# Reshaping an antibody against a RelE/ParE family toxin

Our target is a type II toxin-antitoxin system RelE/ParE family toxin from Leucothrix.

Target sequence: MEVRFTTPALTDLEELRSYLSTRSPSGLANVIRDIEATVKEIPGSINKGLRTPRDDVWEKISPKYQYRIPYYVRENIVYVLRVYHPRREPLNYEDIVNLT

Starting antibody Fv, numbered sequentially along each chain: VH: EVQLVESGPALVKPTQTLTLTCSFSGFSLSELFMIISWIRQPPGKALEWLALIFSLGELNYITYSSSLKTRLTISKDTSKSQVVLTMTNMDPVDTATYYCARDSINPSTPSFYFDLWGRGTLVTVSS VL: QPVLTQPPSASGTPGQRVTISCSGSSSNLDGSVISWYQQVPGTAPKLLIYGNNNRPSGVPDRFSGSKSATSASLAISGLQSEDEADYYCAAQDSIFTLHTVFGGGTKLTVL

A model of the two together, with the target as the first chain:
Amino acid sequence: MEVRFTTPALTDLEELRSYLSTRSPSGLANVIRDIEATVKEIPGSINKGLRTPRDDVWEKISPKYQYRIPYYVRENIVYVLRVYHPRREPLNYEDIVNLT
Amino acid sequence: EVQLVESGPALVKPTQTLTLTCSFSGFSLSELFMIISWIRQPPGKALEWLALIFSLGELNYITYSSSLKTRLTISKDTSKSQVVLTMTNMDPVDTATYYCARDSINPSTPSFYFDLWGRGTLVTVSS
Amino acid sequence: QPVLTQPPSASGTPGQRVTISCSGSSSNLDGSVISWYQQVPGTAPKLLIYGNNNRPSGVPDRFSGSKSATSASLAISGLQSEDEADYYCAAQDSIFTLHTVFGGGTKLTVL
Repeated sequence: MEVRFTTPALTDLEELRSYLSTRSPSGLANVIRDIEATVKEIPGSINKGLRTPRDDVWEKISPKYQYRIPYYVRENIVYVLRVYHPRREPLNYEDIVNLT
Repeated sequence: EVQLVESGPALVKPTQTLTLTCSFSGFSLSELFMIISWIRQPPGKALEWLALIFSLGELNYITYSSSLKTRLTISKDTSKSQVVLTMTNMDPVDTATYYCARDSINPSTPSFYFDLWGRGTLVTVSS
Repeated sequence: QPVLTQPPSASGTPGQRVTISCSGSSSNLDGSVISWYQQVPGTAPKLLIYGNNNRPSGVPDRFSGSKSATSASLAISGLQSEDEADYYCAAQDSIFTLHTVFGGGTKLTVL
């Protein structure tokens, strides 16, 4: 099962990189690896993760740094919708797949 | 300063496989998170996007032009700071200048754009 | 898949203002985000405008972009002979596929 990142998810990663690149370069590398490992587990995992307010969207949490990774599956493809930390503003799940 | 340089054969025979290399130089964090596209332009014609590779550490997330996906393979060689495009079964209509470009992201309007282009390499497919 | 349509050519005289349009085939551009590229013959394309209306460093302020629900425009004020080039708009096909679509290009002639 293939994994893809949406534009908002890539935007989240760019913001993370921009914030950490000068403040903690080694921390950035560790956060990226934590997110990477979590995303790799989505295709084949029996455990879909946390439910969200939207029944077609599930959420994994990166175990080390607690990044939340909402995703949905369509046509045998996993779409990573966002990559965010829970101390930020809550996501709007009604619009999460209609990002225009 | 970040730079992109395309390299590959100037001449390819029909049915052969084309291999193009995009070499990038500049500083370090781009290898942990970077987005590279290949774009071609036949002589006197419009730009055509071919493929994208997004790298997140050792993970590569790849997408191809729908019309060409059966002929294209894109990969990353992290040890050489290179992205490689392979295109099978070349035909004279594939004669074009091939560019690699870096995709950048504008977080304010969540969107992609090509902020850095290589100089391009002309590939001629001649029988 | 959206098609971005541009006029094949445009022209103007030095000092004038020229606009180049970019429109979706049979649908509007609502939700699309447009970038613009300049290509001087024999050279690689160069970014002019991103995010509909943002200029990167080094692009003169006489270049501007705008977007409505139905079309996008590149405007060049104070037209100069070096502005003679091909101009391309681009957008993502979808936030899910990450495909880029280019317009067909507009050849600008400075008379």

Every structure and outcome here is a computed prediction, unverified by measurement.

## The heavy-chain CDR2 face and its neighbours

We begin with heavy-chain L56→R/F112→E, which yields a binder predicted to grip far less firmly than the starting design, our reference. Originally, L56 rests against target F5, L13, I32 and E36, and F112 against target T7 and L10. The mutant cannot be placed reliably, perhaps because burying charges on these largely nonpolar surfaces is costly.

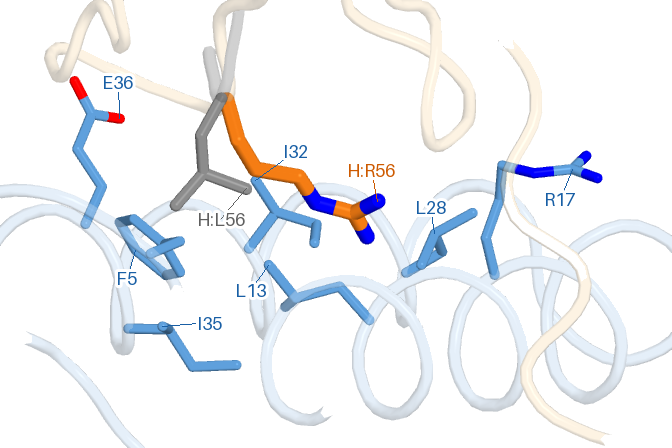
Heavy-chain L56→R overlaid on the reference pose, with the old side chain gray, the new one orange, and target residues including F5, I32 and E36 blue. These views use one predicted model apiece and draw its polar contacts as dashes; the description keeps to bonds found in a majority of the models.

Next, heavy-chain F54→S/L59→K performs far worse than the reference in the predictions. F54 normally covers target F5, L10 and L13, while L59 lies against target E36 and K40. No dependable pose emerges, but serine presumably leaves that hydrophobic patch poorly covered.

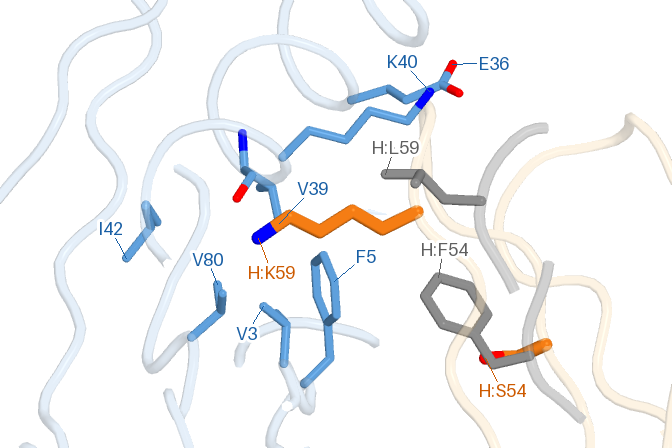
Heavy-chain F54→S/L59→K overlaid on the reference pose, near target F5, E36 and K40.

Were the binder to take on heavy-chain Y61→L/S111→L, we would expect a loss of binding. In the reference, Y61 lies on target strand residues V3 and F5, and S111 only grazes target T7. Losing the ring may matter, though the mutant's placement is uncertain.

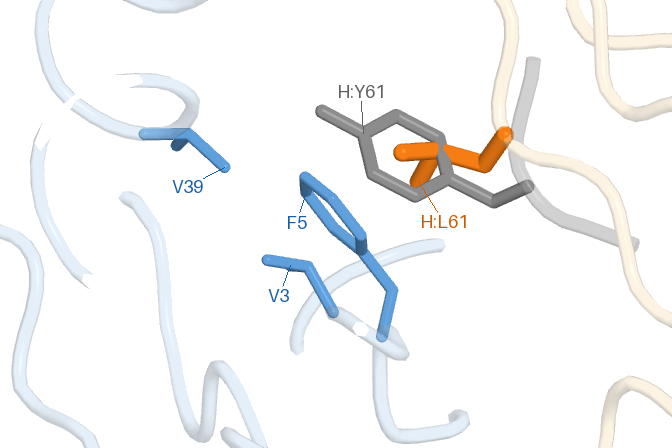
Heavy-chain Y61→L beside target V3, F5 and V39.

Versus the reference, heavy-chain L56→Y with light-chain F96→W is predicted to be much the weaker binder. Both mutations enlarge residues already in contact, with F96 sitting against target T6, Y72 and Y79. Crowding is plausible, but we have no trustworthy pose to show it.

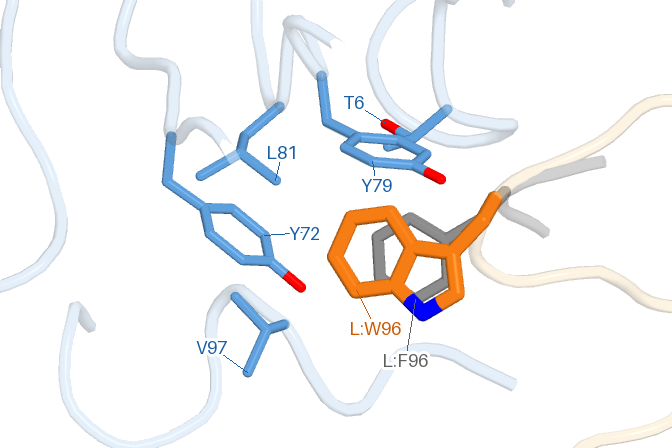
Light-chain F96→W beside target T6, Y72 and Y79.

For heavy-chain L59→D/Y61→R, predicted affinity goes sharply down. Aspartate would bring negative charge beside target E36, and arginine would replace the ring covering target V3 and F5. Either could hurt; the new contacts remain unresolved.

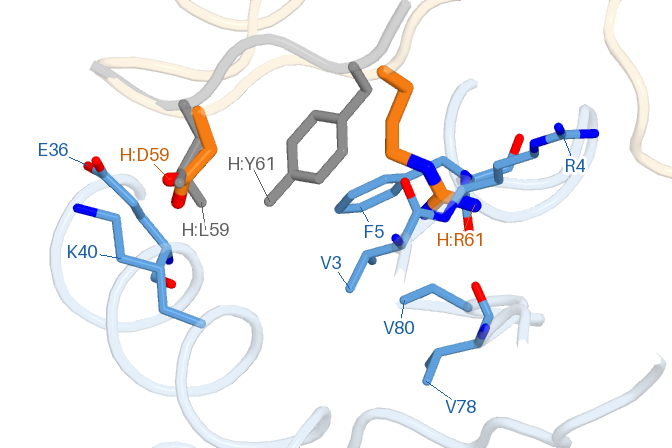
Heavy-chain L59→D/Y61→R overlaid on the reference pose, near target V3, F5 and E36.

Heavy-chain F54→G/L59→K gives a binder expected to hold far less firmly than the reference, again without a reliable pose. Glycine removes the side chain covering target F5, L10 and L13. Notice that both mutants shrinking F54 also carry K59, so we cannot separate their effects.

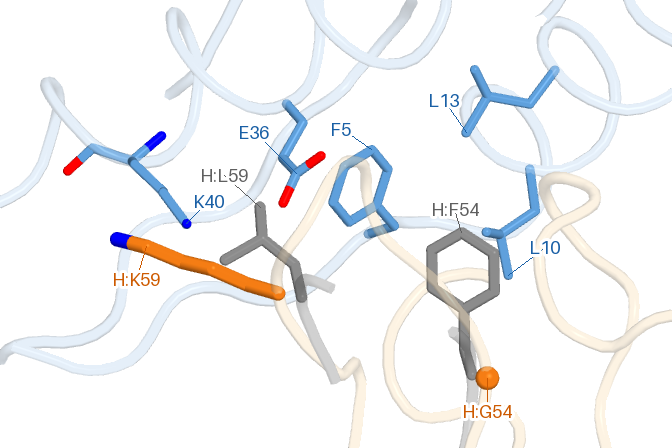
Heavy-chain F54→G/L59→K overlaid on the reference pose, near target F5, L10, L13 and E36.

## The CDR3 loops around target T7 and T11

Now take heavy-chain T109→S/P110→S, which is modelled to perform better than the reference. Where P110 merely brushes target T7 and T11, S110 nestles against T11 and hydrogen-bonds to it. That pairing of small polar residues may outweigh the lost bond between light-chain Q92 and target T7. Heavy-chain position 109 makes no lasting contact either way. We carry both serines forward.

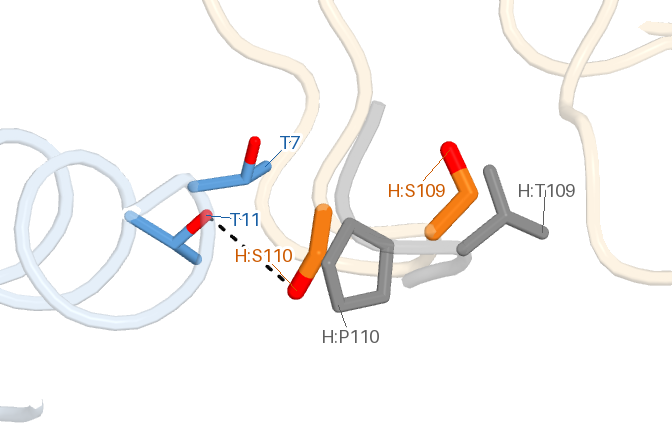
Heavy-chain T109→S/P110→S with target T7 and T11.

If this new reference took on heavy-chain F112→L with light-chain F96→D, the predicted result would be weaker binding. L112 lets go of target T7 and L10. F96 contacts target T6, Y72, Y79, V97 and L99, whereas D96 only skims target R4 and Y79. A small carboxylate seems a poor match for that largely hydrophobic surface, and we keep neither mutation.

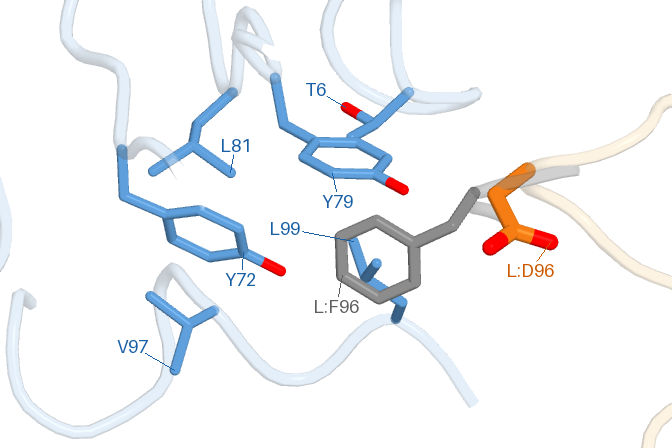
Light-chain F96→D with target T6, Y72, Y79, V97 and L99.

## The target helix around I32 and E36, and the loops opposite T7

Compared with the reference, heavy-chain L32→P/E58→N is predicted to be the stronger binder, and replaces it. P32 trades leucine's contact with target A29 for L28 and I32, and heavy-chain F33 also reaches I32. N58 keeps the backbone hydrogen bond to target E36 while removing a nearby negative charge. Either change could offset the contacts lost by heavy-chain L56 and L59, with target L13 and V39 respectively.

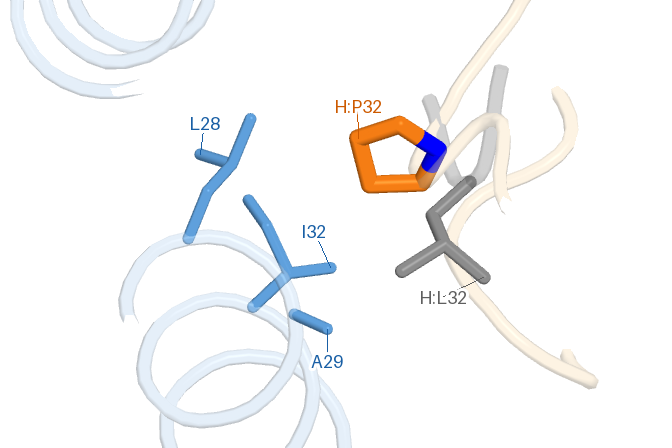
Heavy-chain L32→P beside target L28, A29 and I32.

With heavy-chain L59→S and light-chain I95→P, computed affinity goes up. L59 simply leans on target E36 and K40; serine hydrogen-bonds to E36 through both backbone and side chain, plausibly suiting that carboxylate better. P95 gives up some packing on target T7 and P8, but retains the backbone bond to T7 and contact with target L99. Both mutations enter the reference.

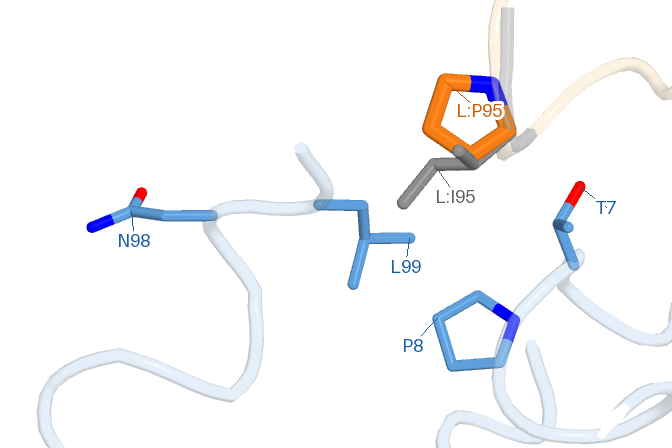
Light-chain I95→P beside target T7, P8 and L99.

Heavy-chain N58→Y/F112→L yields a binder predicted to grip more firmly, and it becomes our reference. Y58 preserves the backbone bond to target E36, while L112 keeps target L10 but releases T7. Elsewhere, heavy-chain I35 reaches target L10 and heavy-chain F33 gains a backbone bond to target R17, as some other contacts disappear. That rearrangement may help, since the mutated residues' own contacts do not explain the gain.

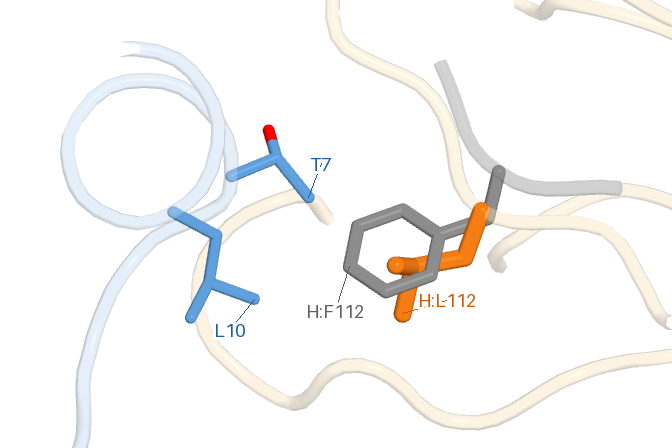
Heavy-chain F112→L with target T7 and L10.

## The hydrophobic centre and its flanks

In the predictions, heavy-chain L56→I/P107→K performs on par with the reference, which stays. K107 keeps proline's contacts with target E14 and E15, adds T11 and hydrogen-bonds to target S18. Meanwhile, I56 retains target I32 but loses F5 and E36. Gains and losses may cancel.

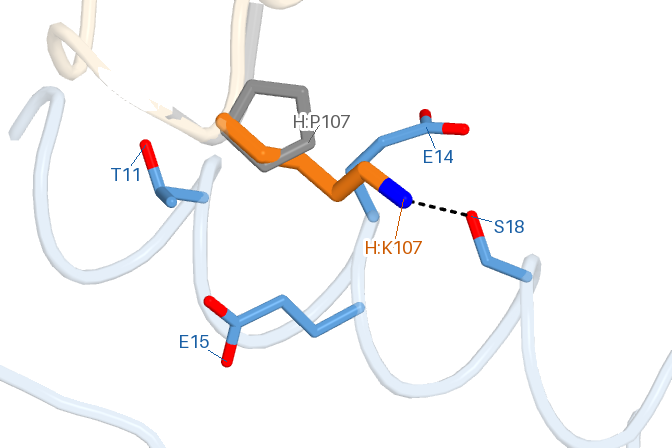
Heavy-chain P107→K beside target T11, E14, E15 and S18.

Were we to adopt heavy-chain F54→W with light-chain P95→F, we would expect a large loss of binding. Tryptophan still covers target F5, L10 and L13. F95 finds target T6, P8, V97 and N98, but loses L99 and the backbone bond to T7. Heavy-chain F33 also loses its bond to target R17. Added bulk apparently cannot replace those hydrogen bonds.

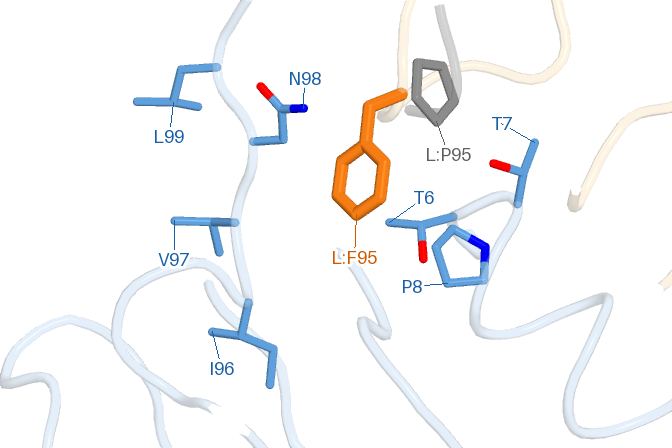
Light-chain P95→F among target T6, T7, P8, V97 and N98.

Versus the reference, heavy-chain I105→A with light-chain F96→P is modelled as the weaker binder. A105 touches target T11 and E14 but no longer reaches L10. P96 keeps only target Y79, abandoning T6, Y72 and L99. Both side chains may be too small, and hydrogen bonds to target T11 and R17 disappear too.

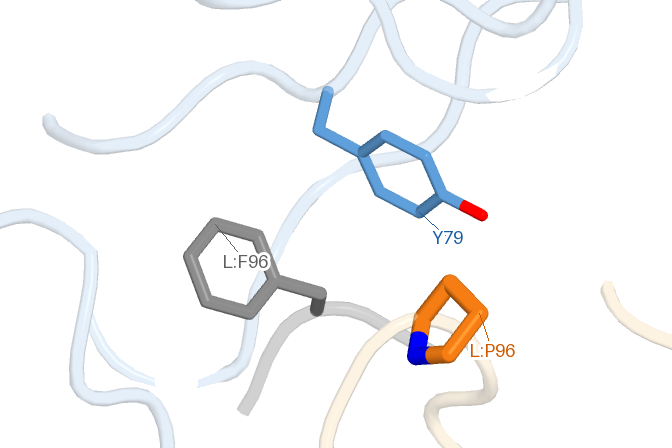
Light-chain F96→P beside target Y79, with the reference overlaid on the mutant's pose.

For heavy-chain P32→Y/F54→N, predicted affinity drops steeply. Y32 shifts from target L28 to A29 while keeping I32. N54 scarcely reaches target F5 and L10, and loses L13. I suspect the small polar group on that hydrophobic patch, although the pairing prevents a firm verdict.

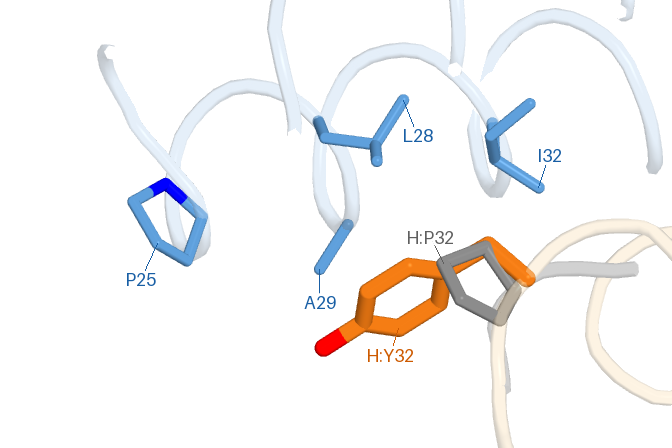
Heavy-chain P32→Y beside target L28, A29 and I32.

Heavy-chain F54→L/Y61→F produces a binder expected to grip about as firmly as the reference, which we retain. L54 holds target F5 and L10, though not L13, and F61 preserves tyrosine's contacts with target V3, F5 and V39. This suggests that leucine is hydrophobic enough here and the tyrosine hydroxyl is dispensable.

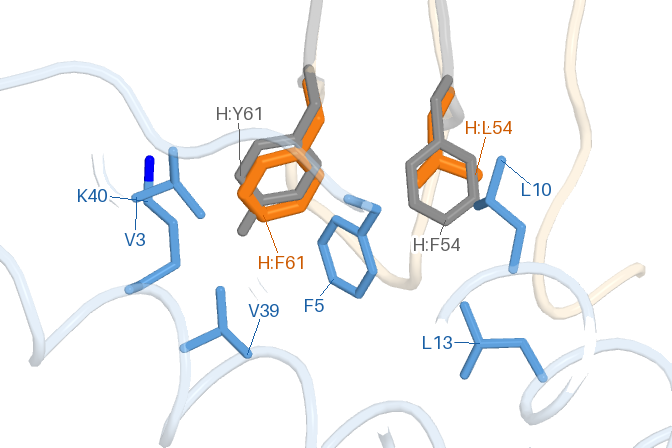
Heavy-chain F54→L/Y61→F with target V3, F5, L10, L13 and V39.

## The interface as a whole

The best design carries heavy-chain L32→P/E58→Y/L59→S/T109→S/P110→S/F112→L and light-chain I95→P, and is predicted to bind far better than the start, with a confidently modelled interface.

Its sequence: VH: EVQLVESGPALVKPTQTLTLTCSFSGFSLSEPFMIISWIRQPPGKALEWLALIFSLGYSNYITYSSSLKTRLTISKDTSKSQVVLTMTNMDPVDTATYYCARDSINPSSSSLYFDLWGRGTLVTVSS VL: QPVLTQPPSASGTPGQRVTISCSGSSSNLDGSVISWYQQVPGTAPKLLIYGNNNRPSGVPDRFSGSKSATSASLAISGLQSEDEADYYCAAQDSPFTLHTVFGGGTKLTVL

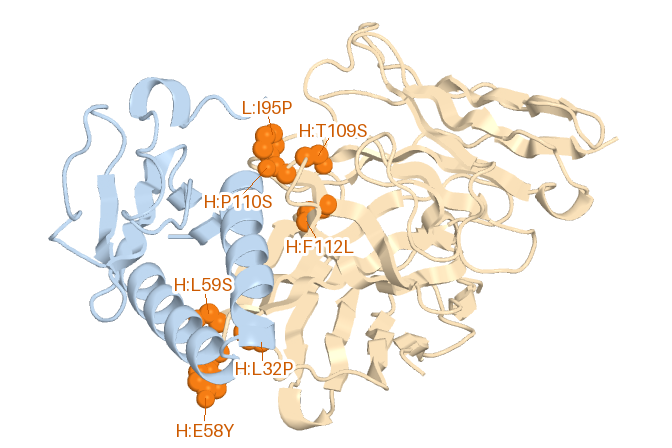
The final complex, with the target pale blue, the binder pale orange, and side chains differing from the start as orange spheres.

So what does this target want? The predictions favor hydrophobic coverage of its F5, L10, L13 and I32: phenylalanine or leucine at heavy-chain 54, leucine or isoleucine at 56, and support from heavy-chain P32, F33, I105 and L112. They also favor aromatic rings at heavy-chain 61, over target V3 and F5, and at light-chain 96, against target Y72 and Y79.

Around that centre, the favored designs use heavy-chain serines 59 and 110 to hydrogen-bond with target E36 and T11. They keep backbone bonds from heavy-chain 33 and 58 to target R17 and E36, and from a compact light-chain 95 to target T7.

The predictions argue against putting charge on the hydrophobic patches, drastically shrinking the side chains that cover them, or adding bulk at heavy-chain 54 and 56 or light-chain 95 and 96. Because the mutations come in pairs, each single-position preference remains an inference.